# Side-chain changes in a minibinder against a bacterial MIP18 family-like domain-containing protein

Target sequence: MNQDHHEEPHQESHQESHESDSAVEIRPAGLQAEEGTLEDQIVKAIETCHDPEIPVNIYELGLIYQIKIEESSKVDIEMTLTSPACPVAGTLPVEVEQKVSAVGGVDECIVGVVWDPPWTKDRMTEGAKLQLGMF

Starting binder, 66 residues: PPPFRYSEEDYERYQVYRQLAQALGLSDEEFEEVMEEVEEEVGGDYEKYDWREVKRKFKEYVRRRR

The predicted pose of the binder on its target:
């Protein structure tokens, strides 16, 4: 009977707290969570994934729009793709799912792809832009 | 009216779903069967079907054929 510790009113009177309770909008590289935290390990796993057309890891590319870490160690990631014409466009989310699911402390990772807003080069970190010679 | 009206973006998104299906172990023929069902449900407008639902349909297809 204590499943209703927050009263679970099915009305939408408190919807803003639901969207922000994940509170894990992980910024692109440069400023990271403390070393060794679950957030840090998830980001590091994502950084092992690379776009085949742009030689930068997908986290620094800004392909990760949202990371939600739930209390049951479930991770929900929303990401996009640099282009639908990319030859690994459909396999990259599966790779992310697999690598994040392998992180210690993650019970499950589900990745979804969104098409809106579309990715643009402005979403890359400053470090990624410098690496690619974009000034 | 023609049976399909693919914009360039719709065509590109369709190919992304093909790549996803391949990564999940579907043949091209199996992919096309699932996508025909998707198109009947949403009229070929993939913004009405989210990625997670299409992925789930692919995974269920693979599970059933075993």
């Amino acid at each position: 009977m204590n499943q209703d510790h927050h009263e679970e009113p099915h009305q939408e009177s408190h919807q803003e707290s639901h969207e922000s309770d994940s509170a894990v909008e992980i910024r692109p590289a440069g400023l990271q969570a403390e070393e060794g935290t679950l957030e840090d390990q998830i980001v590091k796993a994502i950084e092992t994934c690379h776009d085949p057309e742009i030689p930068v890891n997908i986290y620094e590319l800004g392909l990760i729009y949202q990371i939600k870490i739930e209390e049951s160690s479930k991770v929900d990631i929303e990401m996009t793709l640099t282009s639908p014409a990319c030859p690994v466009a459909g396999t990259l989310p599966v790779e992310v799912e697999q690598k994040v699911s392998a992180v210690g402390g993650v019970d499950e990772c589900i990745v979804g792809v969104v098409w809106d807003p579309p990715w643009t080069k402005d979403r890359m970190t400053e470090g990624a832009k410098l690496q690619l010679g974009m000034f | 009216p023609p049976p399909f009206r693919y914009s360039e973006e719709d065509y590109e998104r369709y190919q992304v779903y093909r790549q996803l299906a391949q990564a999940l172990g579907l043949s091209d023929e199996e992919f096309e069967e699932v996508m025909e069902e998707v198109e009947e449900e949403v009229g070929g407008d993939y913004e009405k079907y989210d990625w997670r639902e299409v992925k789930r349909k692919f995974k269920e297809y693979v599970r059933r054929r075993r």

The site on this MIP18 family-like protein spans a loop (Pro84 to Val88), the following helix (Ala89 to Glu97), strand residues including Asp76 and Ile110 to Val113, and nearby Trp115. The binder's first helix lies against the loop, the start of the helix and Trp115, while its third helix reaches the strands and the acidic Asp76 and Glu97. All structures and effects on binding described here come from computational prediction, not laboratory measurement.

## Alanine in place of Leu20

With alanine in place of Leu20 in the binder's first helix, predicted binding is sharply reduced. Leucine only grazes target Gly90 and Val94, yet the mutant cannot be placed reliably on the target. The larger side chain may support the binder's own helix packing, and it is retained.

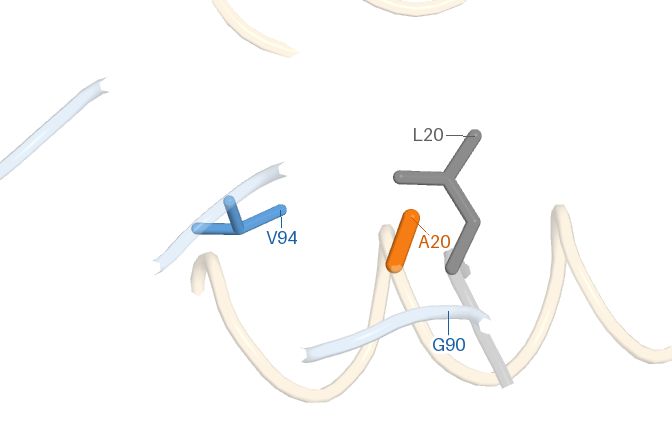
Alanine (orange) in place of binder Leu20 (gray), with target Gly90 and Val94 in blue. Each close-up shows one of several predicted models, with close polar atoms joined by dashes; the description keeps to bonds found in a majority of the models.

## Leucine in place of Val62

Leucine in place of Val62 in the binder's third helix leaves predicted binding essentially unchanged. Neither residue touches the target consistently, which may explain why an extra carbon matters little. Valine stays.

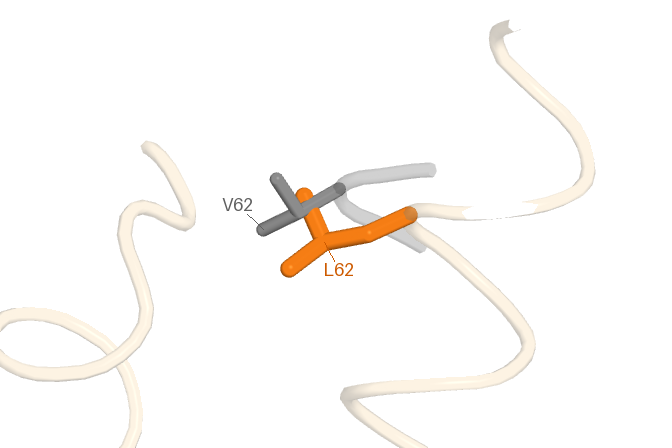
Leucine in place of binder Val62, with no target residue near enough to show.

## Tyrosine in place of Gly44

The mutant with tyrosine in place of Gly44, in a binder loop, is expected to be a much stronger binder and becomes the best design so far. Neither residue makes a lasting target contact, so any benefit appears indirect. Elsewhere, binder Glu12 gains contact with target Ala85, and target Trp115 exchanges binder Trp51 for binder Glu47 as a partner. Replacing flexible glycine may settle the loop in a more useful shape.

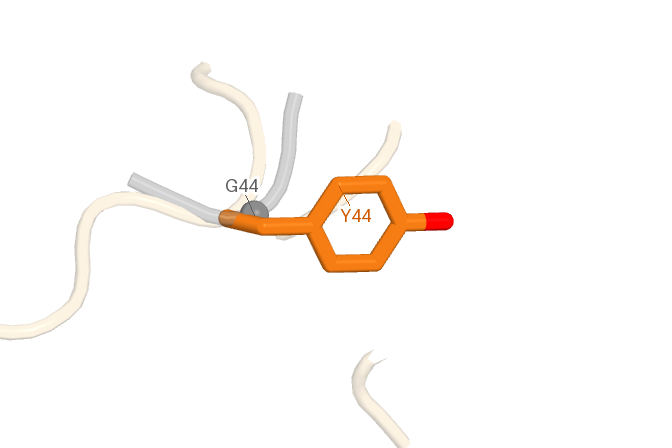
Tyrosine in place of binder Gly44, with no target residue within drawing range.

## Lysine in place of Arg13

Predicted binding is greatly reduced by lysine in place of Arg13 in the binder's first helix. Arginine rests against target Pro84 and Trp115, whereas lysine keeps only Trp115. Both are positive, so the loss probably reflects shape: arginine's flat guanidinium group offers these rings a broader surface.

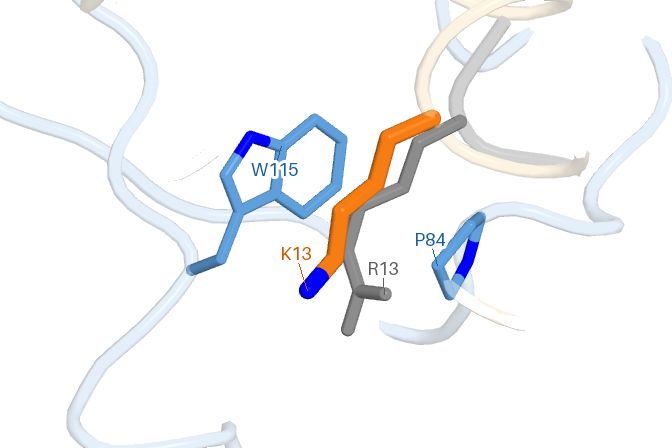
Lysine in place of binder Arg13, beside target Pro84 and Trp115.

## Isoleucine in place of Val16

Isoleucine in place of Val16, also in the first helix, is expected to give a weaker binder. Valine sits among the nonpolar target residues Pro84, Ala89 and Trp115. Isoleucine keeps both rings and reaches target Leu81 but loses Ala89, suggesting that even one added carbon alters the fit.

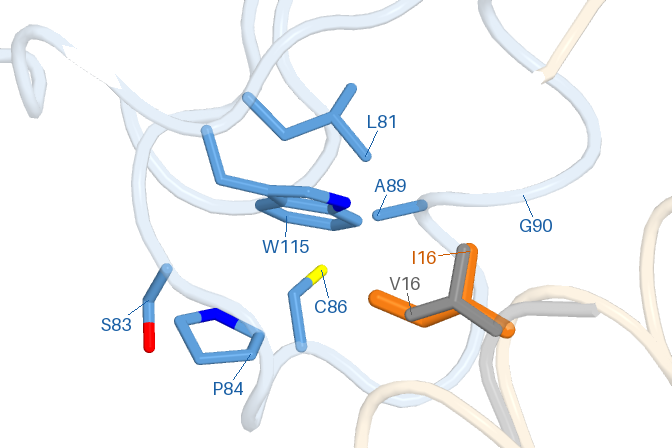
Isoleucine in place of binder Val16, among target Leu81, Pro84, Ala89 and Trp115.

## Asparagine in place of Val16

With asparagine in place of binder Val16, predicted binding is strongly reduced. Valine's contacts with target Pro84, Ala89 and Trp115 give way to an uncertain placement of the whole binder. Burying a polar amide in this nonpolar patch is probably costly.

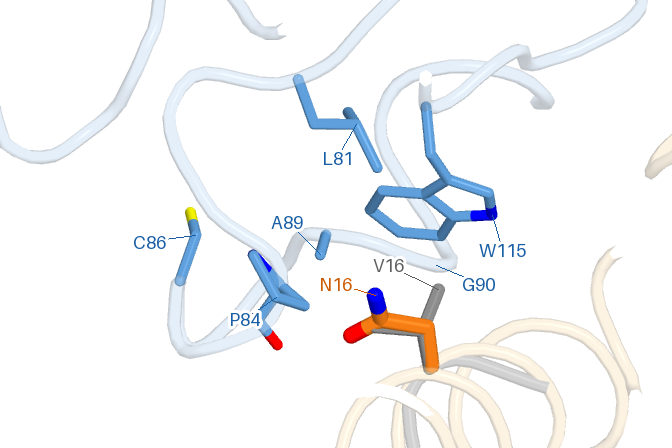
Asparagine in place of binder Val16, overlaid on the earlier design's pose near target Pro84, Ala89 and Trp115.

## Threonine in place of Val16

Threonine in place of binder Val16 is expected to make a far weaker binder. The complex has no dependable arrangement, so valine's contacts with target Pro84, Ala89 and Trp115 have no clear counterpart. Threonine nearly matches valine in shape but swaps a methyl for a hydroxyl, which points to polarity as the problem. Valine is kept.

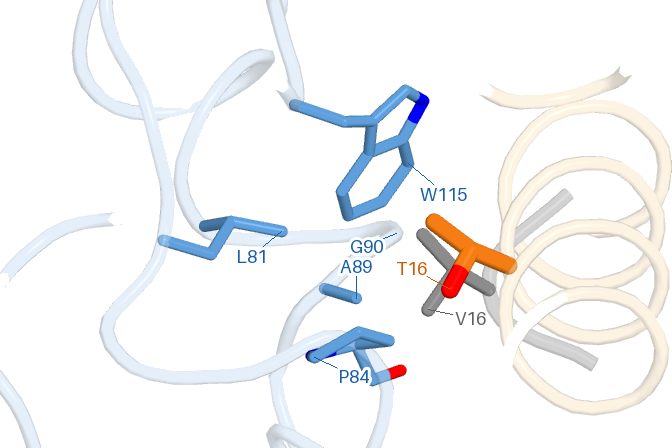
Threonine in place of binder Val16, near target Pro84, Ala89 and Trp115.

## Phenylalanine in place of Arg13

Predicted binding is improved with phenylalanine in place of binder Arg13, and this change joins Tyr44 in the best design so far. Phenylalanine preserves the contacts with target Pro84 and Trp115, while binder Ala23 gains one with target Val94. Aromatic rings often pair well with proline and tryptophan, and a flat, uncharged face plausibly suits them better than arginine does.

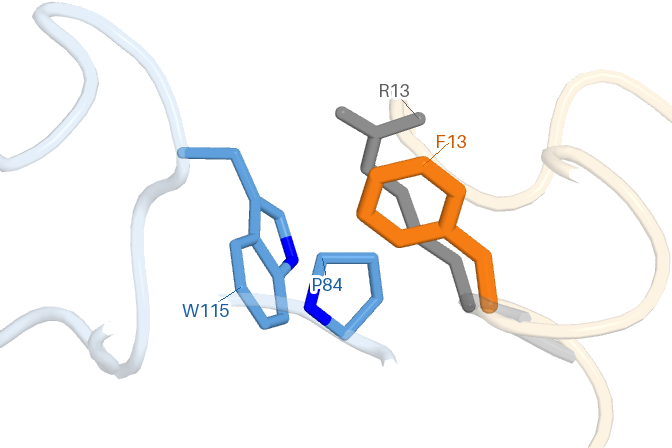
Phenylalanine in place of binder Arg13, with target Pro84 and Trp115.

## Leucine in place of Arg52

With leucine in place of Arg52 in the binder's third helix, predicted binding is about the same. Arginine forms a salt bridge with target Asp76, hydrogen-bonds to the backbone of target Ile77 and touches target Gly112. Leucine lies against target Ile110 and Gly112, and a salt bridge between binder Lys59 and target Glu97 also disappears. Nonpolar contact may offset the lost polar interactions. Arginine is carried forward.

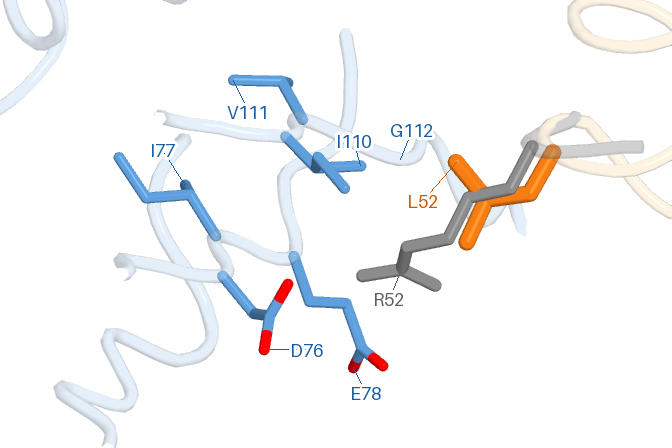
Leucine in place of binder Arg52, facing target Asp76, Ile77, Ile110 and Gly112.

## Tryptophan in place of Glu47

The mutant with tryptophan in place of Glu47, in a binder loop, is expected to be a weaker binder. Glutamate lies against target Trp115, but the new tryptophan hardly meets it. The loop may be unable to position so bulky a ring for stacking, and glutamate remains.

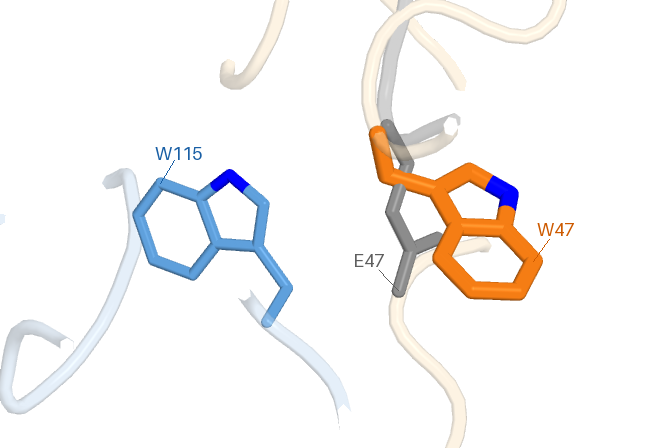
Tryptophan in place of binder Glu47, near target Trp115.

## Glutamate in place of Phe13

Glutamate in place of binder Phe13 greatly reduces predicted binding. It retains target Trp115 but loses target Pro84, and binder Glu12 and Ala23 part from target Ala85 and Val94, respectively. A small charged carboxylate seems a poor substitute for a ring on this surface.

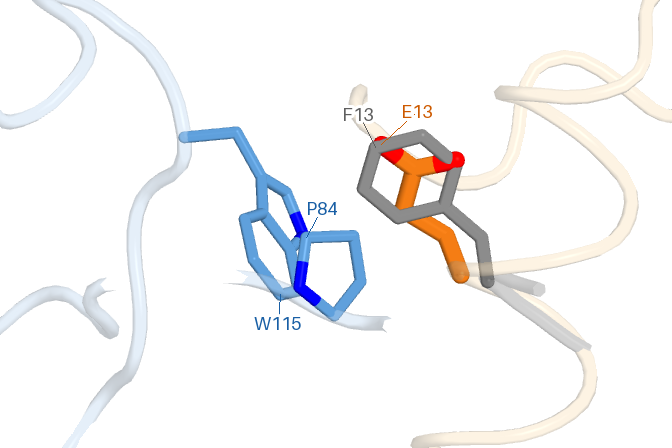
Glutamate in place of binder Phe13, beside target Pro84 and Trp115.

## Asparagine in place of Trp51

A much weaker binder is expected with asparagine in place of Trp51 in the binder's third helix. Tryptophan spans target Pro93, Gly112 and Val113, linking helix and strand. Asparagine touches only Val113 and hydrogen-bonds to its backbone, which apparently cannot make up for the broad nonpolar coverage lost.

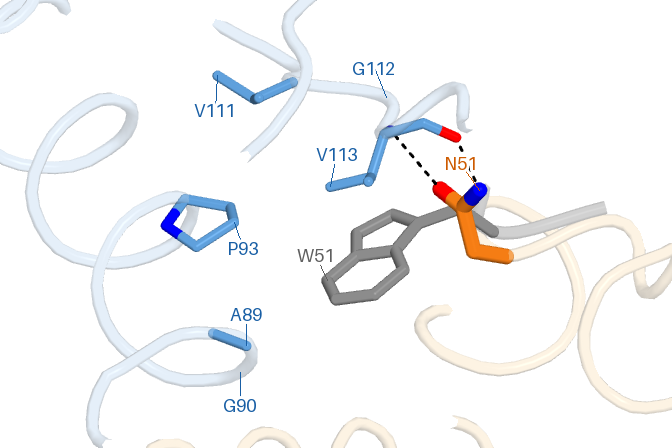
Asparagine in place of binder Trp51, with target Pro93, Gly112 and Val113.

## Isoleucine in place of Gln19

Predicted binding is sharply reduced with isoleucine in place of Gln19 in the binder's first helix. Glutamine hydrogen-bonds to the backbone of target Ala89 and Gly90 and rests against Gly90, while the mutant finds no reliable position. Isoleucine's side chain cannot form these bonds, which probably help locate the binder.

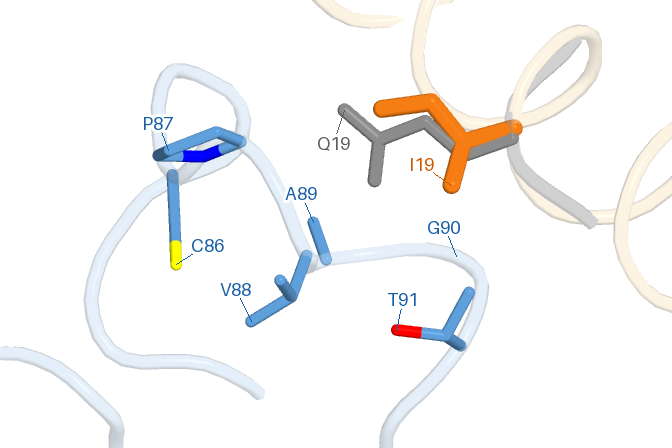
Isoleucine in place of binder Gln19, alongside target Cys86 through Thr91.

## Tryptophan in place of Phe13

Tryptophan in place of binder Phe13 is expected to yield a far weaker binder. Both residues touch target Pro84 and Trp115, but binder Glu47 loses its contact with Trp115. The larger ring may disturb that neighboring interaction, although the contacts do not fully explain so large a drop.

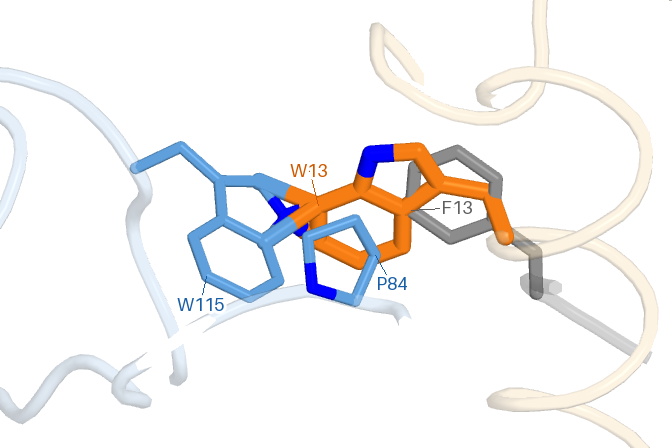
Tryptophan in place of binder Phe13, next to target Pro84 and Trp115.

## Methionine in place of Phe13

With methionine in place of binder Phe13, predicted binding is strongly reduced. Methionine still reaches target Pro84 and Trp115, but binder Glu12 loses target Pro84 and Ala85, and binder Glu47 loses target Trp115. A flexible chain may support the surrounding interface less well than a rigid ring. Phenylalanine stays.

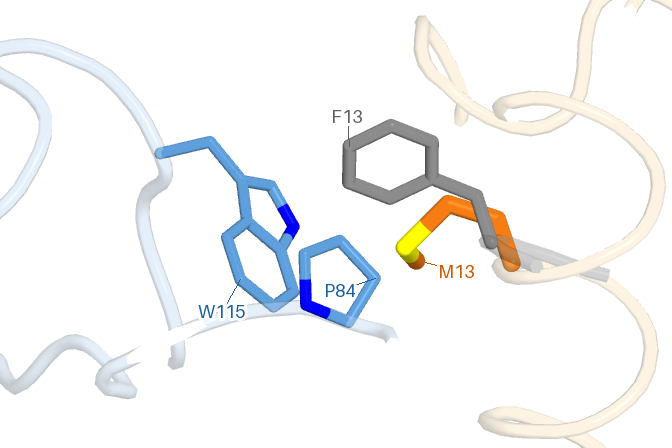
Methionine in place of binder Phe13, with target Pro84 and Trp115.

## Tryptophan in place of Gln19

The mutant with tryptophan in place of binder Gln19 is expected to be a much weaker binder than the best design so far. Its placement is uncertain, whereas glutamine bonds to the backbone of target Ala89 and Gly90. Like isoleucine, the bulky indole presumably cannot reproduce the amide's hydrogen bonding.

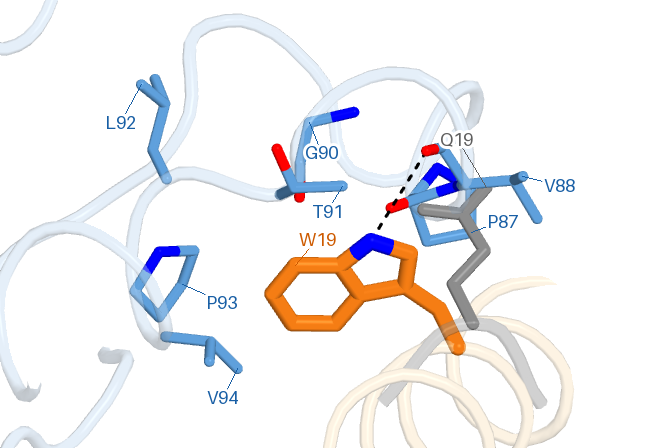
Tryptophan in place of binder Gln19, near target Pro87, Val88 and Gly90 through Val94.

## The resulting design and the target's preferences

The best design overall carries tyrosine in place of Gly44 and phenylalanine in place of Arg13. It has a confidently modelled interface and is expected to be a much stronger binder than the starting design.

Final sequence: PPPFRYSEEDYEFYQVYRQLAQALGLSDEEFEEVMEEVEEEVGYDYEKYDWREVKRKFKEYVRRRR

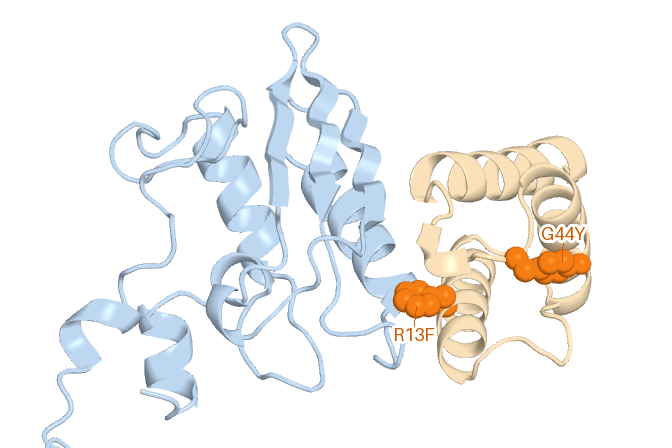
The final complex, with the target pale blue, the binder pale orange, and binder Phe13 and Tyr44 as orange spheres.

The predictions favor closely fitted nonpolar side chains around target Pro84 and Trp115: phenylalanine at binder position 13 and valine at 16. They also favor glutamine at 19 for the backbone of target Ala89 and Gly90, and tryptophan at 51 across target Pro93, Gly112 and Val113. Binder Leu20 and Tyr44 appear to help with little or no direct contact, and Glu47 is preferred to tryptophan. Binder Arg52 pairs with target Asp76, and binder Lys55 and Lys59 with target Glu97, although leucine serves about equally at 52 and neither lysine is varied.

The predictions disfavor lysine, glutamate, methionine or tryptophan at binder position 13, added bulk or polarity at 16, hydrophobic replacements at 19, and smaller side chains such as alanine at 20 or asparagine at 51.